# Nanobody interface changes against a bacterial SDR family oxidoreductase

The target is a bacterial oxidoreductase of the short-chain dehydrogenase/reductase (SDR) family. The site comprises the ends of two helices, their neighboring loops and the start of the first strand.

Target sequence: MKVAFVSGNSKGIGRSITLRLISKGYLVPIHYRSSEKEARELKEYILKTYQIELPTIKADLMIIDEVKRLSNFIIENYGFIDVLVNNVGDYLYKNILELSIEEWNYIINSNLNTAFNLTQSLLSFIKRRIVFMGFAGTDKVKAYPFTTAYNVAKTGLLIYAKSLAKMLASKNITVNVIGVGVAENSITKPINEIPMKRTAKLEEICDLLEFLISEKADYITGQLIEISGAWKL

Starting nanobody (VHH) sequence: EVQLVESGGGLVQPGGSLRLSCAASGGTFSDYEWGWFRQAPGKEREFVAAIDPEYGRTAYADSVKGRFTISADNSKNTAYLQMNSLKPEDTAVYYCAKKIPLRPADWGQGTLVTVSS

Folding the sequences together gives this model.
Amino acid sequence: MKVAFVSGNSKGIGRSITLRLISKGYLVPIHYRSSEKEARELKEYILKTYQIELPTIKADLMIIDEVKRLSNFIIENYGFIDVLVNNVGDYLYKNILELSIEEWNYIINSNLNTAFNLTQSLLSFIKRRIVFMGFAGTDKVKAYPFTTAYNVAKTGLLIYAKSLAKMLASKNITVNVIGVGVAENSITKPINEIPMKRTAKLEEICDLLEFLISEKADYITGQLIEISGAWKL
Amino acid sequence: EVQLVESGGGLVQPGGSLRLSCAASGGTFSDYEWGWFRQAPGKEREFVAAIDPEYGRTAYADSVKGRFTISADNSKNTAYLQMNSLKPEDTAVYYCAKKIPLRPADWGQGTLVTVSS
């Protein structure tokens, strides 16, 4: 049996990834910070649909003691993890000239440090795959006046992913970043800016993840792979 | 039902060695993972070592790296923990665990290891 952990998987893209992984024979615990209702609903749905009872685990990945407790729970109950998906991160759209020091630190912490904290705490228990959820353009160093902290965090995340990929290659562990553009569940949908003239389906993002964690992707590591309909190229 | 029985604990002086065994019975053996955990009095259970026979992977807690070695003999449905260069900090009840994919790991009853002068 295969085990995957998807951080912040009670809703959104993380929920869709979790359901795809369960359908492919992965055991995937449910993790949330504040979305307890969504976590319970997902647990009930999985139990009814797949006859699998999964735990729900509350942890704020910005808090080191909570990360340690989560990591110990995973290790004690599941042991080695085939796949880790780092999906946690908050978004803030705000003019850089009005961004507070506290808002900056929060966005850096929630998007970069959460992934670092979780990945490092589980590092010796990961067998095959680490995937980070980024955004389309994660590798582009340019001006982002309204998403500066978010973009700095995600670019840093790509550097971290590339460093892990290089150091873990000898263990046949691949490390990649999925750069999501505008997904169908996005609040704003600037379709006229997207050359393909539509948003990405959540199932398309799941298809890319499934490929990246498959044996067919054993030689792909250290990469940002965008799924964006050519948005903002 | 899989039952796990640990053995090999005891009293040992600092710098000494012990070998723990964990025998599984009451089920089908497989390539499933083995783990060793320990719990000192008044402390939380902590991870010690794990082995995944399918991938040939081992993992160790930082506190035991280089001193402890986990192994498994699937023909005997048994896991081992070789503990060398023992320290007083290693004093604990040691538990083995066997991961079963669709349910929580099975746990043994524990074997006490005491490291003291």
């Amino acid at each position: 049996m295969k085990v995957a952990f998807v951080s912040g998987n009670s809703k959104g893209i993380g929920r869709s990834i979790t359901l795809r992984l369960i359908s492919k024979g992965y055991l995937v615990p449910i993790h949330y910070r504040s979305s307890e209702k969504e976590a319970r609903e997902l647990k009930e749905y999985i139990l009814k649909t797949y006859q699998i009872e999964l735990p729900t685990i509350k942890a704020d990945l910005m808090i080191i003691d909570e990360v340690k407790r989560l990591s110990n729970f995973i290790i004690e109950n599941y042991g080695f993890i085939d796949v880790l998906v780092n999906n946690v991160g908050d978004y803030l759209y705000k003019n850089i000239l009005e961004l507070s020091i506290e808002e900056w630190n929060y966005i850096i912490n929630s998007n970069l440090n959460t992934a670092f904290n979780l990945t490092q705490s589980l590092l010796s228990f990961i067998k095959r795959r680490i995937v980070f959820m980024g955004f389309a353009g994660t590798d582009k160093v340019k001006a982002y006046p309204f998403t500066t902290a978010y973009n700095v965090a995600k670019t840093g995340l790509l550097i971290y992913a590339k460093s892990l990929a290089k150091m873990l290659a000898s263990k046949n562990i691949t490390v990649n970043v999925i750069g999501v553009g505008v997904a169908e569940n996005s609040i704003t949908k600037p379709i006229n800016e997207i050359p393909m003239k539509r948003t990405a389906k959540l199932e398309e993002i799941c298809d890319l993840l499934e490929f990246l964690i498959s044996e067919k992707a054993d030689y792909i590591t250290g990469q940002l792979i965008e799924i964006s309909g050519a948005w903002k190229l | 039902e899989v039952q796990l029985v640990e053995s090999g604990g005891g009293l040992v002086q600092p710098g000494g060695s012990l070998r723990l065994s964990c025998a599984a019975s009451g089920g089908t053996f497989s390539d499933y993972e083995w783990g060793w955990f320990r719990q000192a009095p008044g402390k939380e259970r902590e991870f010690v070592a794990a082995i995944d026979p399918e991938y040939g992977r081992t993992a160790y807690a930082d506190s035991v790296k280089g001193r402890f070695t986990i192994s498994a003999d699937n023909s005997k449905n048994t896991a081992y923990l070789q503990m060398n260069s023992l320290k007083p900090e290693d004093t604990a009840v040691y538990y083995c665990a066997k991961k079963i994919p669709l349910r929580p790991a099975d746990w043994g009853q524990g074997t006490l290891v005491t490291v003291s002068s």

All structures are models, and the effects on binding are estimated from them without experimental testing. Residues are numbered sequentially along each chain, not by an antibody scheme. Each mutant is made from, and compared with, the baseline, meaning the best design up to that point.

## CDR3 and CDR2 at the target's N terminus and F80 loop

The CDR3 change P101D is computed to be unfavorable. Binder P101 rests against target M1, whereas the aspartate mutant cannot be placed reliably on the target. Replacing a rigid, nonpolar ring with a charge may both loosen the loop and remove a hydrophobic contact. Proline is retained.

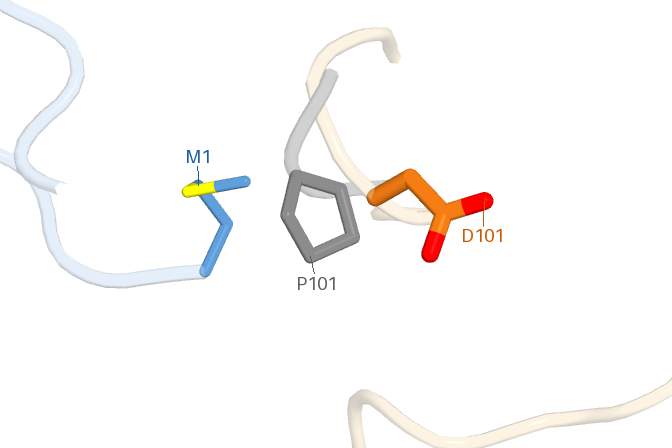
P101D is shown near target M1, with the old side chain in gray, the new one in orange and the target in blue. Only one of the repeated predictions is pictured each time, with dashes for its possible hydrogen bonds; only those that persist from model to model count as bonds in the text.

Combining A50L in CDR2 with L102N in CDR3 gives a better predicted binder. Where alanine touches only target F80, L50 reaches G79, F80 and F125, plausibly filling space beside the two aromatic rings. N102 gives up the leucine's packing on target M1 and only grazes M1 and L27, while binder A59 loses contact with target S124. The contributions of the two changes cannot be separated, and both enter the baseline.

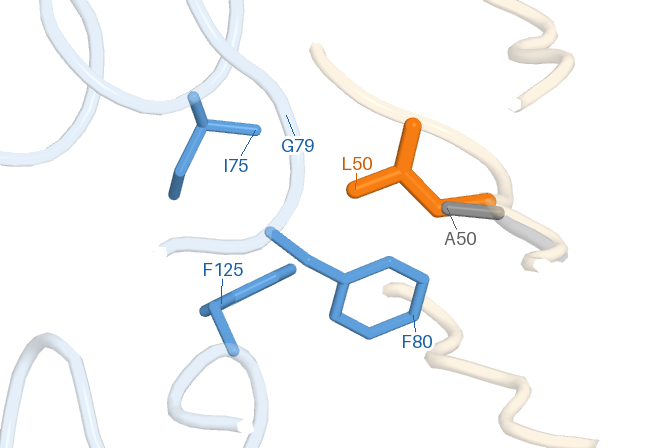
A50L is shown with target I75, G79, F80 and F125.

## The CDRs around target residues 75–80

With E33F in CDR1, predicted binding is stronger. The glutamate packs against target F80, hydrogen-bonds to its backbone and forms a salt bridge with target K127. Phenylalanine instead lies against target Y78 and G79, and the pose shifts. Binder D31 gains packing and a hydrogen bond to the backbone of target M1, and binder R57 now leans on K127. Hydrogen bonds from R57 to the target I126 backbone and from binder K99 to the Y78 backbone are lost, as is K99 packing on Y78. Aromatic packing and the adjusted pose apparently outweigh these losses, and F33 is carried forward.

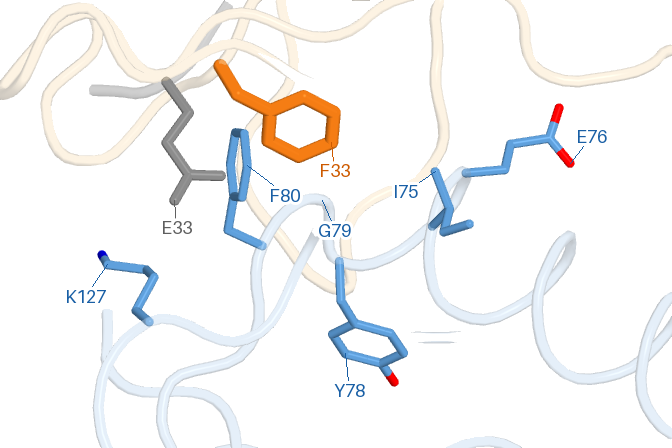
E33F is shown with target Y78, G79, F80 and K127 among the surrounding residues.

At the same position, F33D has a strongly negative predicted effect. The packing of F33 on target Y78 and G79 gives way to a model with no dependable binding orientation. A short carboxylate is probably unable to cover this surface and costly to remove from water. The baseline keeps F33.

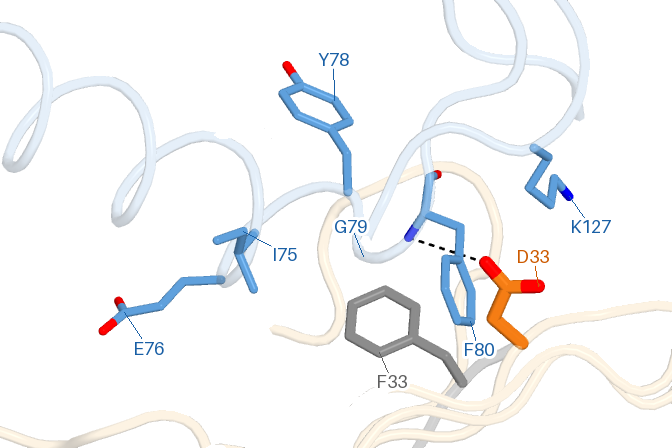
F33D is shown beside target Y78, G79, F80 and their neighbors.

The L50F mutant is a much poorer predicted binder and is discarded. Phenylalanine keeps the leucine's contacts with target G79, F80 and F125 and adds I75. Elsewhere, binder D31 and K99 lose their hydrogen bonds to the backbones of target M1 and N77, respectively, and binder R45 loses its salt bridge with target E76. The ring may be too bulky to let the rest of the interface seat properly.

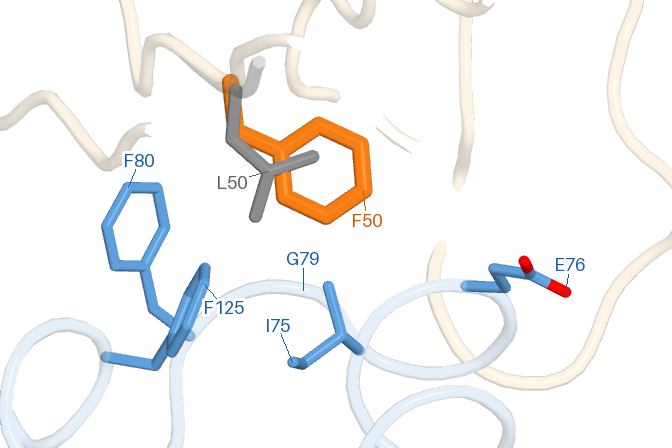
L50F is shown with target I75, E76, G79, F80 and F125.

K99I, in CDR3, is computed to be favorable. The baseline lysine contacts target N77 and hydrogen-bonds to its backbone. Isoleucine sits against target E76 and Y78 instead, and binder F33 gains contact with target F80. A compact, branched side chain likely suits the surface beside the tyrosine and avoids partly burying a charge. I99 joins the baseline.

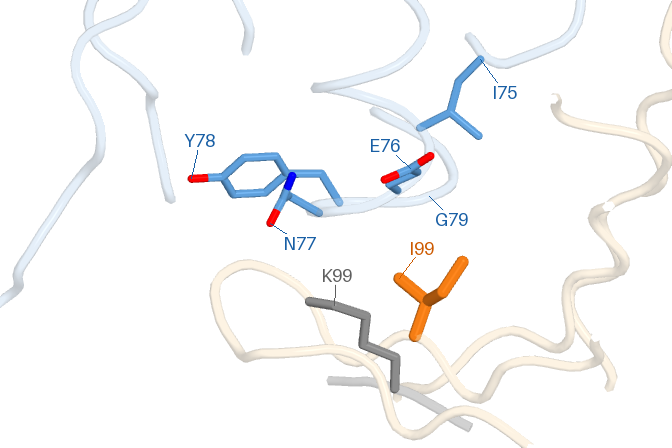
K99I is shown along the target segment from I75 to G79.

## CDR2 beside target F80 and K127

Predicted binding is much weaker with R57L. The arginine lies along target F80 and K127, and the leucine mutant has no well-defined placement. Arginine may fit because its long stem provides packing while its charged tip can remain hydrated. The change is not kept.

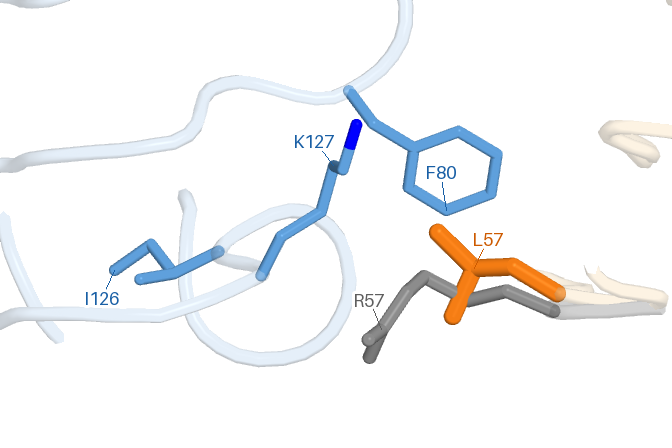
R57L is overlaid on the earlier design's pose, with target F80, I126 and K127.

Pairing R57L with A59K is also computed to be highly unfavorable. In the baseline, binder A59 nestles against target F80, S124 and F125, next to the R57 contacts, but the double mutant yields no trustworthy complex. Lysine fails to compensate for the missing arginine, although its own effect is unclear because R57L alone is already damaging. Neither change is adopted.

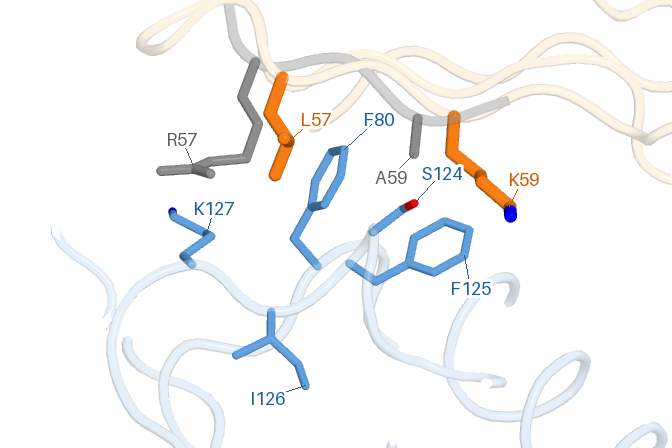
A59K and R57L are shown with target F80, S124, F125, I126 and K127.

## CDR1 and CDR3 around target N77 and Y78

F33R together with A105S in CDR3 gives a poorer predicted binder. R33 keeps contact with target F80 but loses Y78 and G79, and it brings a positive charge close to target K127. S105 hydrogen-bonds to the backbone of target E76, a residue that alanine only brushes, and binder F37 gains contact with target I75. Lost aromatic packing and charge repulsion are a plausible cause, though neither change is tested alone. The baseline stands.

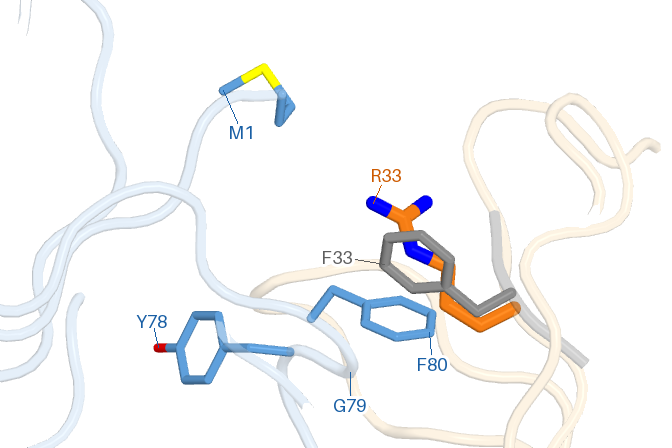
F33R is shown with target M1, Y78, G79 and F80.

For R57L combined with N102L, the predicted effect is strongly negative. In the current baseline, N102 contacts target L27 and Y78 and hydrogen-bonds to Y78 and the target E53 backbone, while its own backbone bonds to that of target N77. L102 retains only the L27 contact. L57 here still touches target F80 and K127, so contacts alone do not explain the preference for arginine. Given the result for R57L alone, the decline cannot be assigned to N102L. Both changes are dropped.

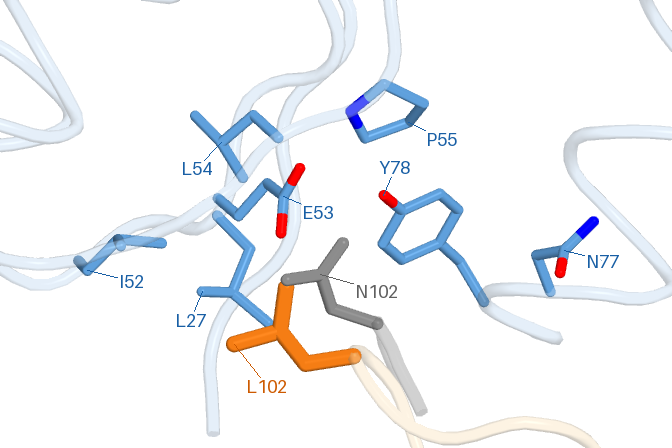
N102L is shown with nearby target residues including L27, E53, N77 and Y78.

N102G leaves predicted binding essentially unchanged. Glycine preserves the main-chain hydrogen bond with target N77 but none of the asparagine's other contacts, and binder F37 gains contact with target I75. The asparagine side chain therefore seems to contribute little on balance, perhaps because its hydrogen bonds merely replace those made with water. N102 stays in the baseline.

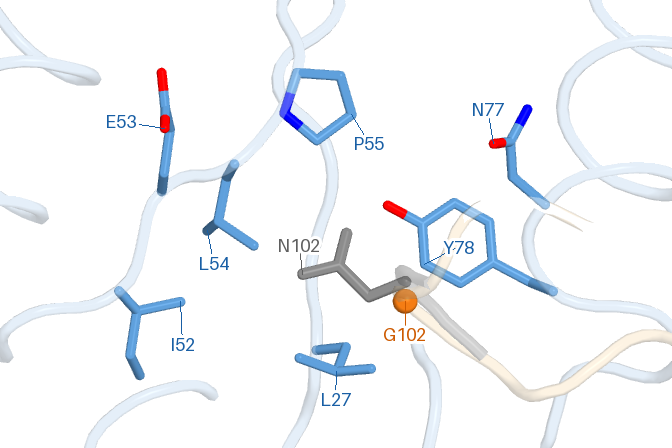
N102G is shown with target L27, the I52–P55 loop, N77 and Y78.

The mutant carrying I99L and N102M is a far poorer predicted binder. No reliable arrangement emerges to replace the packing of I99 on target E76 and Y78 or the contacts around N102. Altered branching at 99 or a longer side chain at 102 could disturb the fit of CDR3, but the cause is unresolved. Neither change is carried forward.

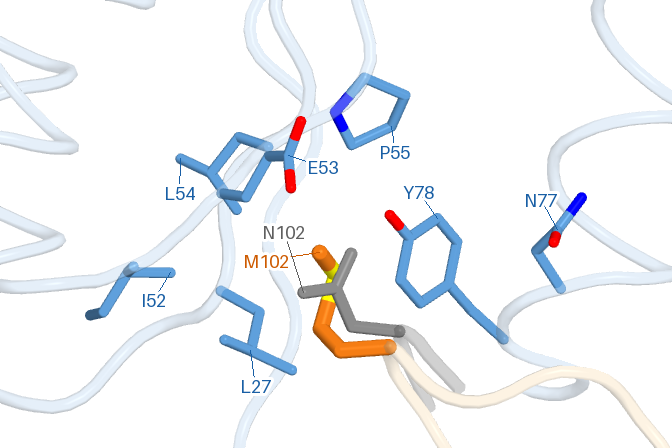
N102M is shown with target L27, E53, N77, Y78 and adjacent residues.

R103E, also in CDR3, makes predicted binding much weaker and is set aside. Both side chains make only marginal contact with target N77, so direct contacts do not account for the result. The pose shifts, and binder N102 no longer packs against target Y78. Charge reversal might act at a distance, through acidic target residues such as E53 and E76, or alter the loop's conformation.

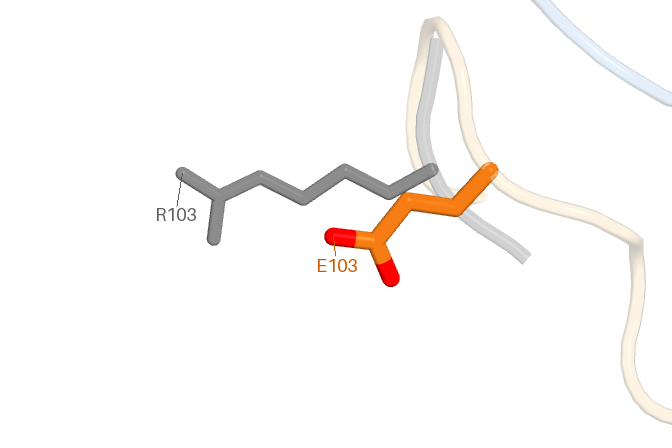
R103E is shown alone, as no target residue is near enough to be drawn.

## CDR2 beside target S124 and F125

A59Y is computed to be strongly unfavorable, and alanine is retained. Binder A59 fits against target F80, S124 and F125, whereas the tyrosine mutant cannot be positioned with confidence. There is probably too little room for a large ring.

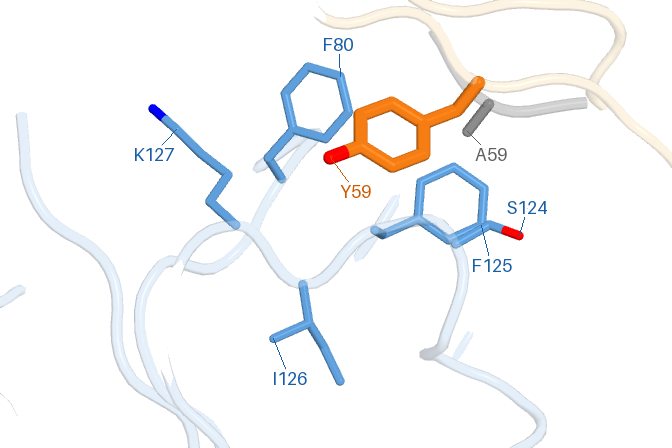
A59Y is shown with target F80 and the segment from S124 to K127.

## The interface as a whole

The best design carries E33F, A50L, K99I and L102N. It is a far better predicted binder than the starting nanobody, and its interface is modeled with confidence.

Final sequence: EVQLVESGGGLVQPGGSLRLSCAASGGTFSDYFWGWFRQAPGKEREFVALIDPEYGRTAYADSVKGRFTISADNSKNTAYLQMNSLKPEDTAVYYCAKIIPNRPADWGQGTLVTVSS

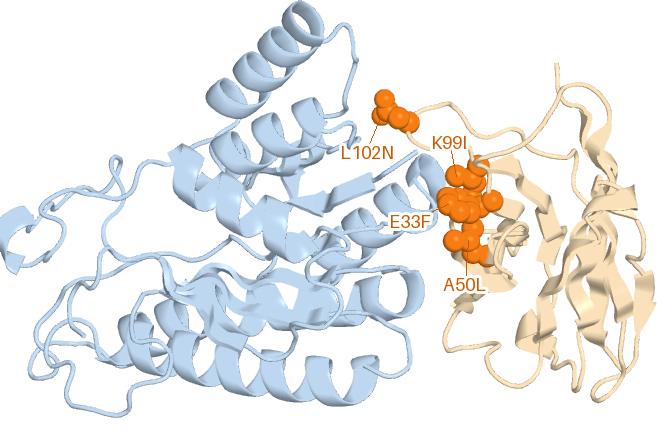
The final complex is shown with the target in pale blue, the binder in pale orange and the side chains that differ from the start as orange spheres.

The predictions favor a binder that covers target Y78, G79, F80 and F125 with nonpolar side chains of matched size. On the binder, this means phenylalanine at 33, isoleucine at 99, a small residue such as alanine at 59, and leucine at 50, although the gain with L50 is seen only alongside L102N. They also favor keeping P101 against target V3 and Y78, R57 along target F80 and K127, and R103 despite its scant contact. Position 102 accepts asparagine or glycine, both of which bond through the backbone to target N77. In the model, the unvaried framework completes the interface, with binder F47 on target I75 and F125, and binder F37 and R45 at target E76.

The predictions disfavor a charged residue at binder position 33, acidic residues at 101 and 103, leucine at 57, and aromatic bulk at 50 or 59. Across these mutants, a close nonpolar fit appears to be a better guide to predicted binding than added contacts or hydrogen bonds.